Our target was a thioesterase family protein from the Nocardiaceae. The site was an exposed strand edge, together with a short helix and the loops beside it.

The target sequence: MTERKTFTCTLEVRWADSDRLGHVNNTKFVEYMQEARIKFLQSGPFARGAVVVRKMDVEFLRPLKDDSGPITVAISVLHVGNSSYTLRHVITDVQGHPCGSGDAVLVGFDPRTETARPLSAEERAVLEEYVAAPVA

The starting design, an 87-residue minibinder: DNPYRSLFGMRVTVEVEKVADDLWVVTVRVRRRGRREDWIIEIFIPGKGADVDFAIDNRGRLTVIVVIIDNDGRPHTFIRILQLPPN

Folding the sequences together gives this model.
């Protein structure tokens, strides 16, 4: 039996995140994705291993405003390699509209040897729970 | 006057790749709807390890943040501010 999960977290759009016209600065899209990613990775096996971001690929779809919250950031896994994995982040406003999508490629990293490290079996097992279904 | 309007429908990719033992290239690619070609900038950074992040403001200023681990194992942050071309 294969279970597929999506990690979600809900974030507030703070009034300080927006300008005088109520528009959320685009820098916040990447920041919201990072906040969600940190929460996703704070569990067990990821807390021990160093990772680095090798690629960020972000698409800005719709603006956010101070009344767009609470937003949902959904994280799924697109790919799990030997030393790397790809996380997809989707920001959805309170009405259910996707507003931003970002893919991050993370690489396990050993700072002592300055090389990529293989993912541990525990890391791989958790990531595999979140592998997204292919889009038709 | 919506300062964010020109940025939607846009895709920003920042990628760091090792191209030699102590040399990394950071490739910034911006794709806009309706444009024939991507806007591409390459930044070469010496060091042993690299991590990337970016931010883009409401004026189209793209801040690329690169953390490099030097030969002594110390992290250094490099910041490059790029102006996206007009629509």
């Amino acid at each position: 039996m294969t279970e597929r999960k999506t990690f979600t977290c809900t974030l507030e759009v703070r009034w300080a995140d927006s300008d005088r016209l109520g528009h959320v600065n685009n820098t916040k899209f990447v920041e919201y994705m990072q906040e969600a990613r940190i929460k996703f990775l704070q569990s067990g096996p990821f807390a021990r291993g160093a990772v680095v971001v090798r690629k960020m690929d972000v698409e800005f779809l719709r603006p956010l405003k101070d009344d767009s919250g609470p937003i949902t950031v959904a994280i799924s896994v697109l790919h799990v390699g030997n030393s790397s994995y790809t996380l997809r982040h989707v920001i959805t406003d309170v009405q259910g509209h996707p507003c931003g999508s970002g893919d991050a490629v993370l690489v396990g990293f050993d700072p002592r040897t300055e090389t990529a490290r293989p993912l541990s079996a525990e890391e791989r097992a958790v990531l595999e729970e979140y592998v997204a279904a292919p889009v038709a | 006057d919506n300062p964010y309007r020109s940025l939607f429908g846009m895709r920003v990719t920042v990628e760091v790749e090792k191209v030699a033992d102590d040399l990394w290239v950071v490739t910034v690619r911006v794709r806009r709807r309706g444009r024939r070609e991507d806007w591409i900038i390459e930044i070469f950074i010496p060091g042993k390890g690299a991590d990337v992040d970016f931010a883009i403001d409401n004026r189209g200023r793209l801040t690329v943040i690169v953390v490099i681990i030097d030969n002594d194992g110390r992290p250094h942050t490099f910041i490059r501010i790029l102006q996206l071309p007009p629509n």

Nothing here was made or tested in a laboratory, so every structure and every effect on binding is a prediction.

At the start, the binder's first strand, from Gly9 to Val16, paired through backbone hydrogen bonds with the target's Arg54 to Phe60. Its fourth strand ran past the target's Val53 and on to the helix carrying Thr27 and Val30. Each variant was compared with the template, meaning the best design up to that point. Mutated residues always belong to the binder.

We begin with Val12 to Ala in the first strand and Asp53 to Gly in the fourth, which together were predicted to weaken binding. Alanine kept the backbone hydrogen bond to the target's Val58. Glycine lost aspartate's faint touch on the target's Val30 and Gln34, and the binder's Phe54 came off Val30. Thinner packing or a more flexible strand could have been responsible.

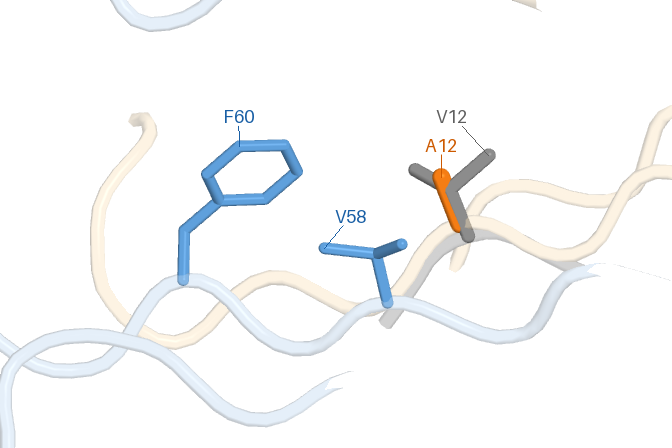
Val12 to Ala near the target's Val58 and Phe60, with the old side chain gray, the new one orange and target residues blue. Only one of the repeated predictions is pictured each time, with dashes for its possible hydrogen bonds; the discussion ignores those that don't recur across predictions.

Val12 to Trp, on its own, was predicted to weaken binding greatly. Valine had sat within the paired strand, bonded to the target's Val58, whereas with tryptophan the binder could not be placed reliably. The large ring probably had no room there.

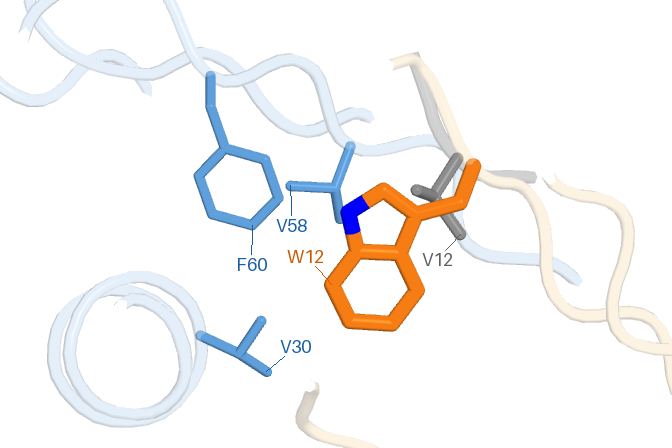
Val12 to Trp, with the target's Val30, Val58 and Phe60.

With Phe8 to Tyr, in the loop before the first strand, predicted binding hardly changed. The ring still lay against the target's Phe60, Leu61, Arg62 and Pro63, but traded contact with Phe29 for a hydrogen bond to Asn26. Gain and loss may have cancelled, and the template kept phenylalanine.

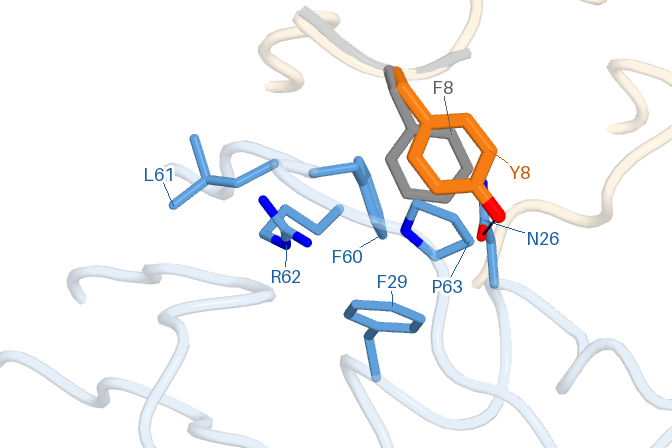
Phe8 to Tyr among the target's Asn26, Phe29 and Phe60 to Pro63.

Ile56 to Leu, in the fourth strand, was predicted to strengthen binding. Like isoleucine, leucine made a backbone hydrogen bond to the target's Thr27 and rested on Phe60. What changed lay nearby: the binder's Val12 now reached Phe60 too, and its Asn58 bonded to the backbone of the target's Asn26. Moving the side chain's branch point apparently let the neighbors settle closer. This variant became the template.

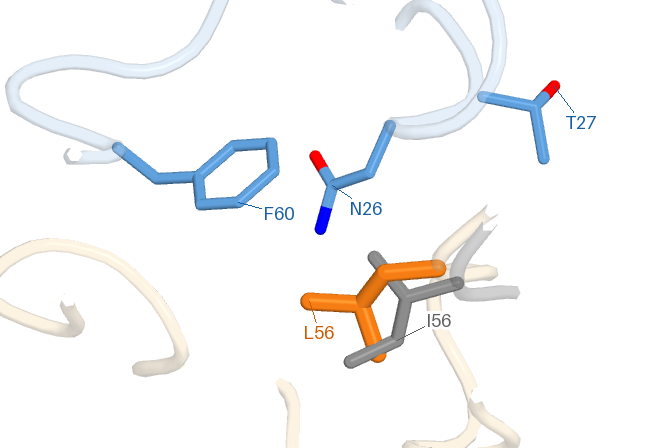
Ile56 to Leu beside the target's Asn26, Thr27 and Phe60.

Next came Arg5 to His in the opening loop with Asp53 to Thr in the fourth strand, and the prediction was stronger binding. Neither residue at position 5 engaged the target. Threonine only brushed the target's Val30 and Gln34, much as aspartate had brushed Val30, while the binder's Arg11 and Val52 lost packing on the target's Glu59 and Val53, respectively. Threonine suits strands, but the contacts did not explain the gain. Both mutations were carried forward.

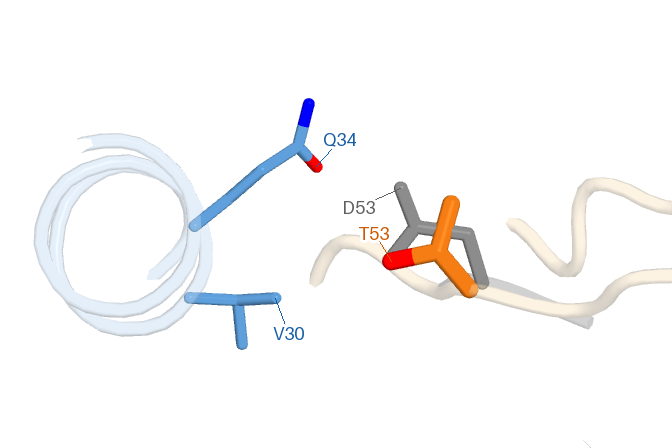
Asp53 to Thr, with the target's Val30 and Gln34.

For Asp57 to His, at the end of the fourth strand, predicted binding fell sharply. Aspartate had only grazed the target's Asn25, Asn26 and Thr27, yet histidine left no trustworthy bound arrangement. A short, charged side chain may have been needed to fit there or to shape the following loop.

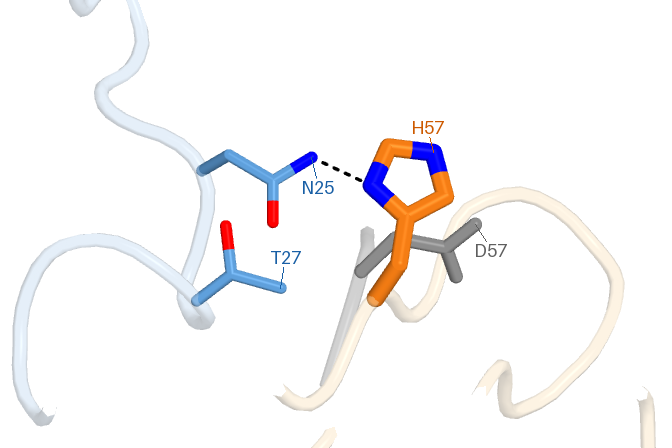
Asp57 to His near the target's Asn25 and Thr27.

Two loop mutations, Leu7 to Asn and Asn58 to Leu, were together predicted to weaken binding. Position 7 stayed at the fringe of the target's Asn26 and Phe60. At position 58, leucine had no amide to hydrogen-bond with the backbone of Asn26, and it lost steady contact. That was the likelier cause, although the pairing left it unproven.

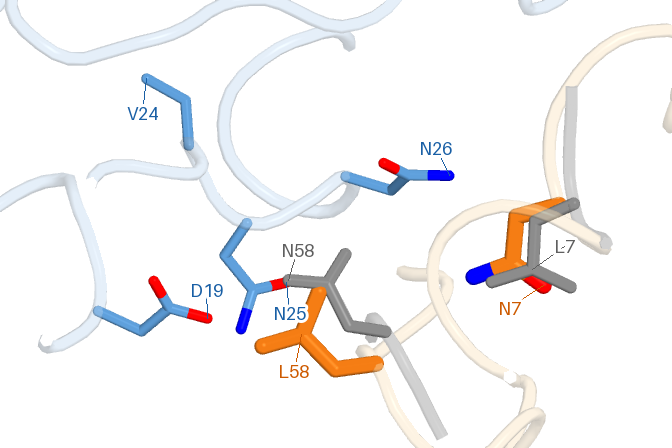
Asn58 to Leu and Leu7 to Asn, with the target's Asp19, Val24, Asn25 and Asn26.

Combining Gly9 to Phe with Glu15 to Asp, both in the first strand, gave weaker predicted binding. Position 9 kept its backbone bond to the target's Phe60, and position 15 still lay against Lys55. The binder's Phe8 and Arg11 gained some packing, while its Lys48 left the target's Glu114. These shifts offered no clear explanation.

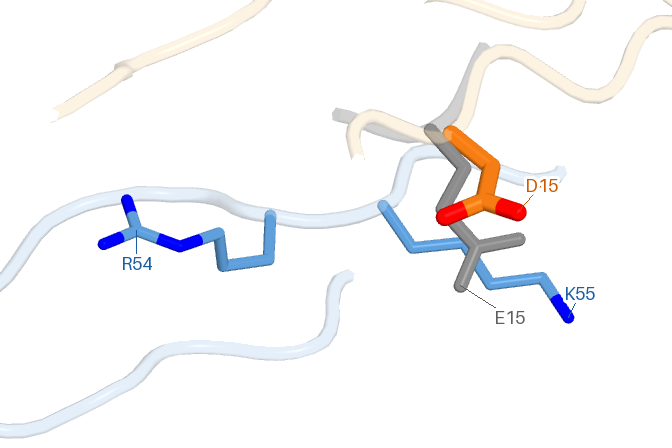
Glu15 to Asp beside the target's Arg54 and Lys55.

The variant with Val12 to Tyr, Asp51 to Glu and Asp57 to His was predicted to weaken binding severely. Valine had contacted the target's Val58 and Phe60, and Asp51, in the fourth strand, the target's Val52 and Val53. Now no dependable complex emerged. His57 had already done this alone, as had another large ring at position 12, so we learned little about Glu51.

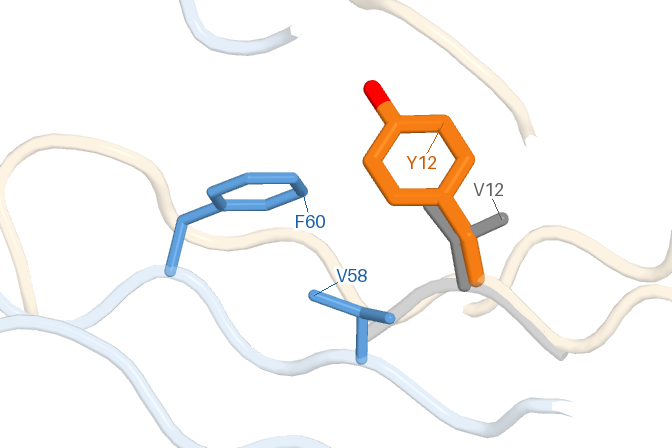
Val12 to Tyr, with the target's Val58 and Phe60.

Met10 to Arg and Val12 to Leu, both in the first strand, brought a large predicted loss of binding. Leucine kept valine's contacts with the target's Val58 and Phe60, but arginine lost methionine's backbone bond to Phe60. Farther off, the binder's Val16 and Val52 stopped packing on the target's Arg54, and its Asn58 let go of Asn26. A new salt bridge from the binder's Arg11 to the target's Glu59 did not compensate. Charge or extra bulk beside this hydrophobic patch may have disturbed the pairing.

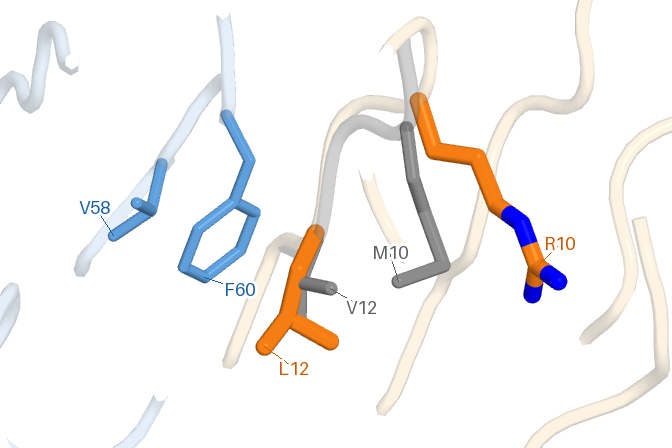
Val12 to Leu and Met10 to Arg against the target's Val58 and Phe60.

Asp51 to Ala, in the fourth strand, was predicted to strengthen binding. Alanine stayed against the target's Val52 but gave up aspartate's packing and hydrogen bond with Val53. Why would losing a bond help? Stripping water from a carboxylate is costly, and beside these valines the bond may not have repaid that cost. Ala51 entered the template.

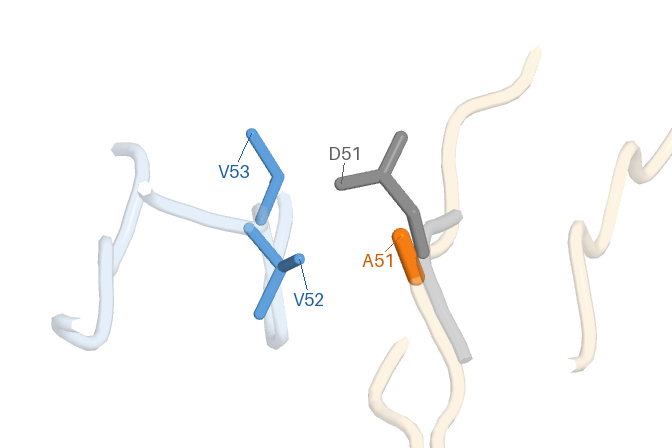
Asp51 to Ala next to the target's Val52 and Val53.

Binding was expected to weaken markedly with Val52 to Ala and Asp57 to Glu, both in the fourth strand. The binder shifted on the target. Ala52 lost valine's backbone bond to the target's Val53 and its packing on Arg54, and the binder's Trp24 and Ala50 also released Arg54. Glu57 merely skimmed the target's Thr27. Either the smaller hydrophobic group or the longer acid could have unseated the strand.

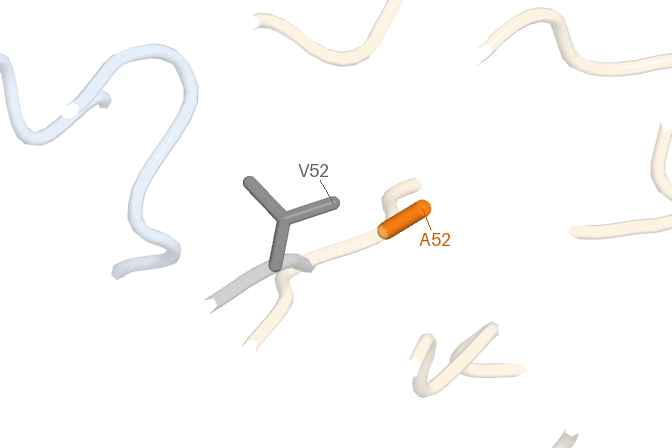
Val52 to Ala, with the old binder laid onto the new pose and no target residue close enough to draw.

Asp72 to Arg left predicted binding about where it was. This loop position made no lasting contact with the target under either charge, which probably explained the indifference. The template was unchanged.

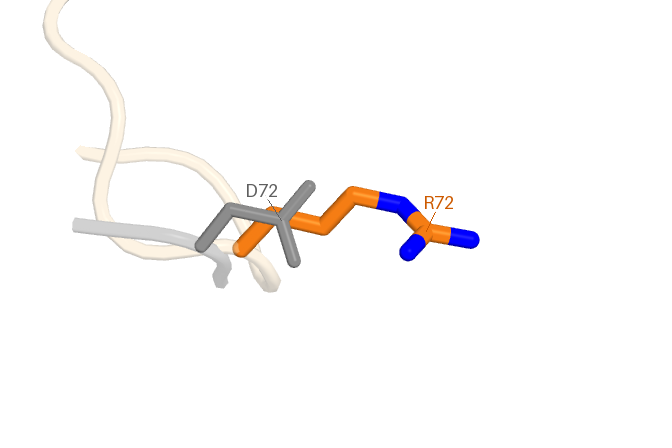
Asp72 to Arg, with no target residue close enough to draw.

Phe54 to Trp in the fourth strand, along with Asn58 to Leu in the following loop, was predicted to weaken binding substantially. Phenylalanine had nestled among the target's Val30, Met56, Val58 and Phe60. Tryptophan kept most of that packing, but exchanged packing on Met56 for a hydrogen bond to its backbone. Leu58 lost asparagine's hold on the target's Asn25 and Asn26. The missing amide was again a suspect, and the larger ring may have added strain.

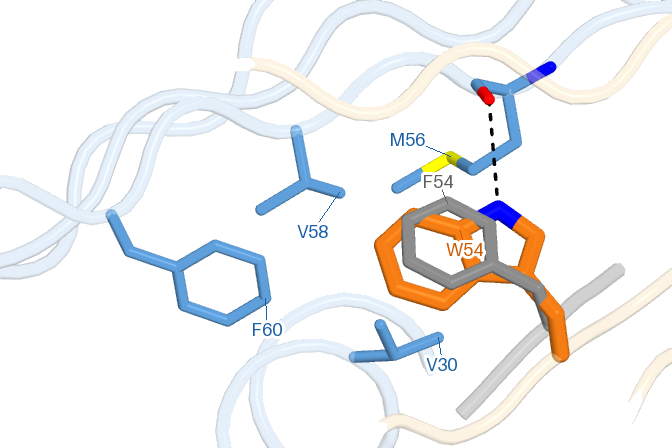
Phe54 to Trp among the target's Val30, Met56, Val58 and Phe60.

Phe44 to Arg, Ile45 to Val and Gly49 to Ala were jointly predicted to strengthen binding. Positions 44 and 45, in the third strand and the loop after it, stayed clear of the target. In the fourth strand, Ala49 met the target's Phe109, which glycine had not. The added methyl group may have helped, though its effect was not isolated. All three joined the template.

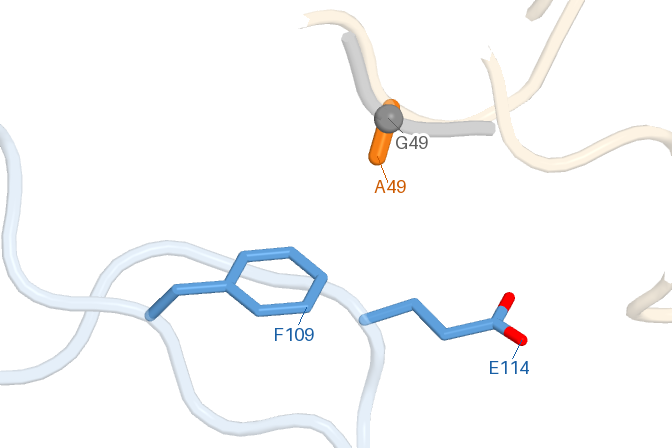
Gly49 to Ala, with the target's Phe109 and Glu114.

Tyr4 to Val, Glu15 to Ser and Ala51 to Ser made little predicted difference to binding. In the opening loop, valine largely gave up tyrosine's packing on the target's His23 and Pro63. Ser15 still touched the target's Lys55, and Ser51 stayed on the target's Val52 while restoring the bond to the backbone of Val53, this time without a charge. The effects may have offset one another, and none of these mutations was kept.

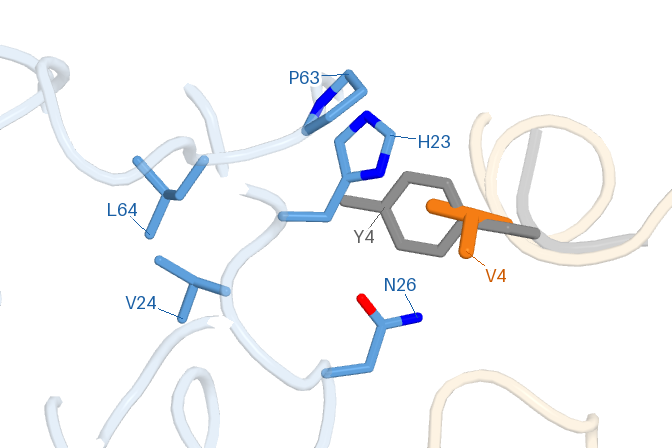
Tyr4 to Val near the target's His23, Val24, Asn26, Pro63 and Leu64.

Pro3 to Ser in the opening loop and Gly73 to Lys in the sixth strand gave stronger predicted binding. Position 3 remained out of contact. Lysine lay against the target's Glu114, which glycine had scarcely reached, although the binder's Ala49 slipped off the target's Phe109. A long, positive side chain plausibly suited that acidic neighbor, but no salt bridge appeared and the serine may also have contributed. Both were kept.

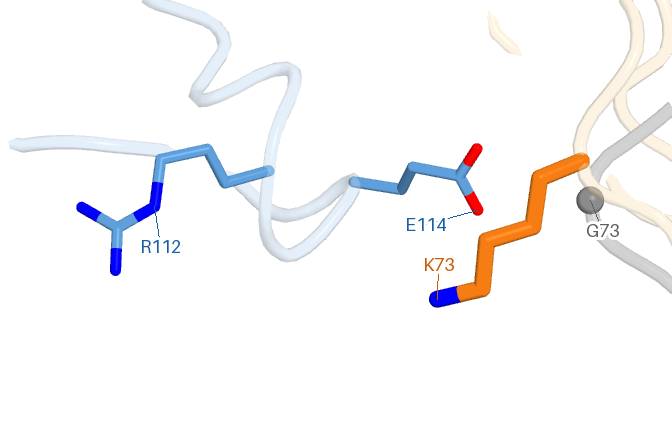
Gly73 to Lys beside the target's Arg112 and Glu114.

That variant was the best overall, with a confidently modelled interface and far stronger predicted binding than the starting design.

Its sequence: DNSYHSLFGMRVTVEVEKVADDLWVVTVRVRRRGRREDWIIEIRVPGKAAAVTFALDNRGRLTVIVVIIDNDKRPHTFIRILQLPPN

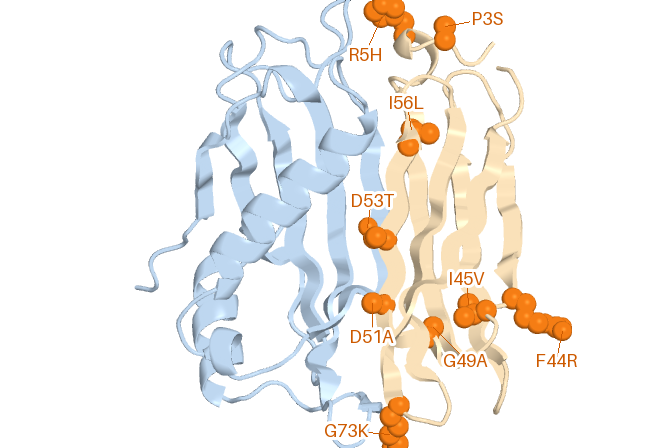
The final complex, with the target pale blue, the binder pale orange and side chains that differ from the start as orange spheres.

So what did this target want? The predictions favored intact backbone pairing, from the binder's Gly9 to Val16 along the target's Arg54 to Phe60, and from the binder's Val52 and Leu56 to the target's Val53 and Thr27. Around the target's Phe60 they favored closely fitted hydrophobic side chains: valine at binder position 12, phenylalanine at 54, leucine at 56, and either phenylalanine or tyrosine at 8.

At the margins, they favored a small, uncharged residue at binder position 51, aspartate at 57 and, more tentatively, asparagine at 58 and lysine at 73. The binder's Arg11 and Glu15 ended in salt bridges with the target's Asp57 and Lys55, although Glu15 appeared replaceable.

The clearest things to avoid in the binder were a large ring at position 12 and histidine at 57. Arginine at 10, alanine at 52, tryptophan at 54 and leucine at 58 also looked unfavorable in the predictions, but were seen only in combination with other mutations.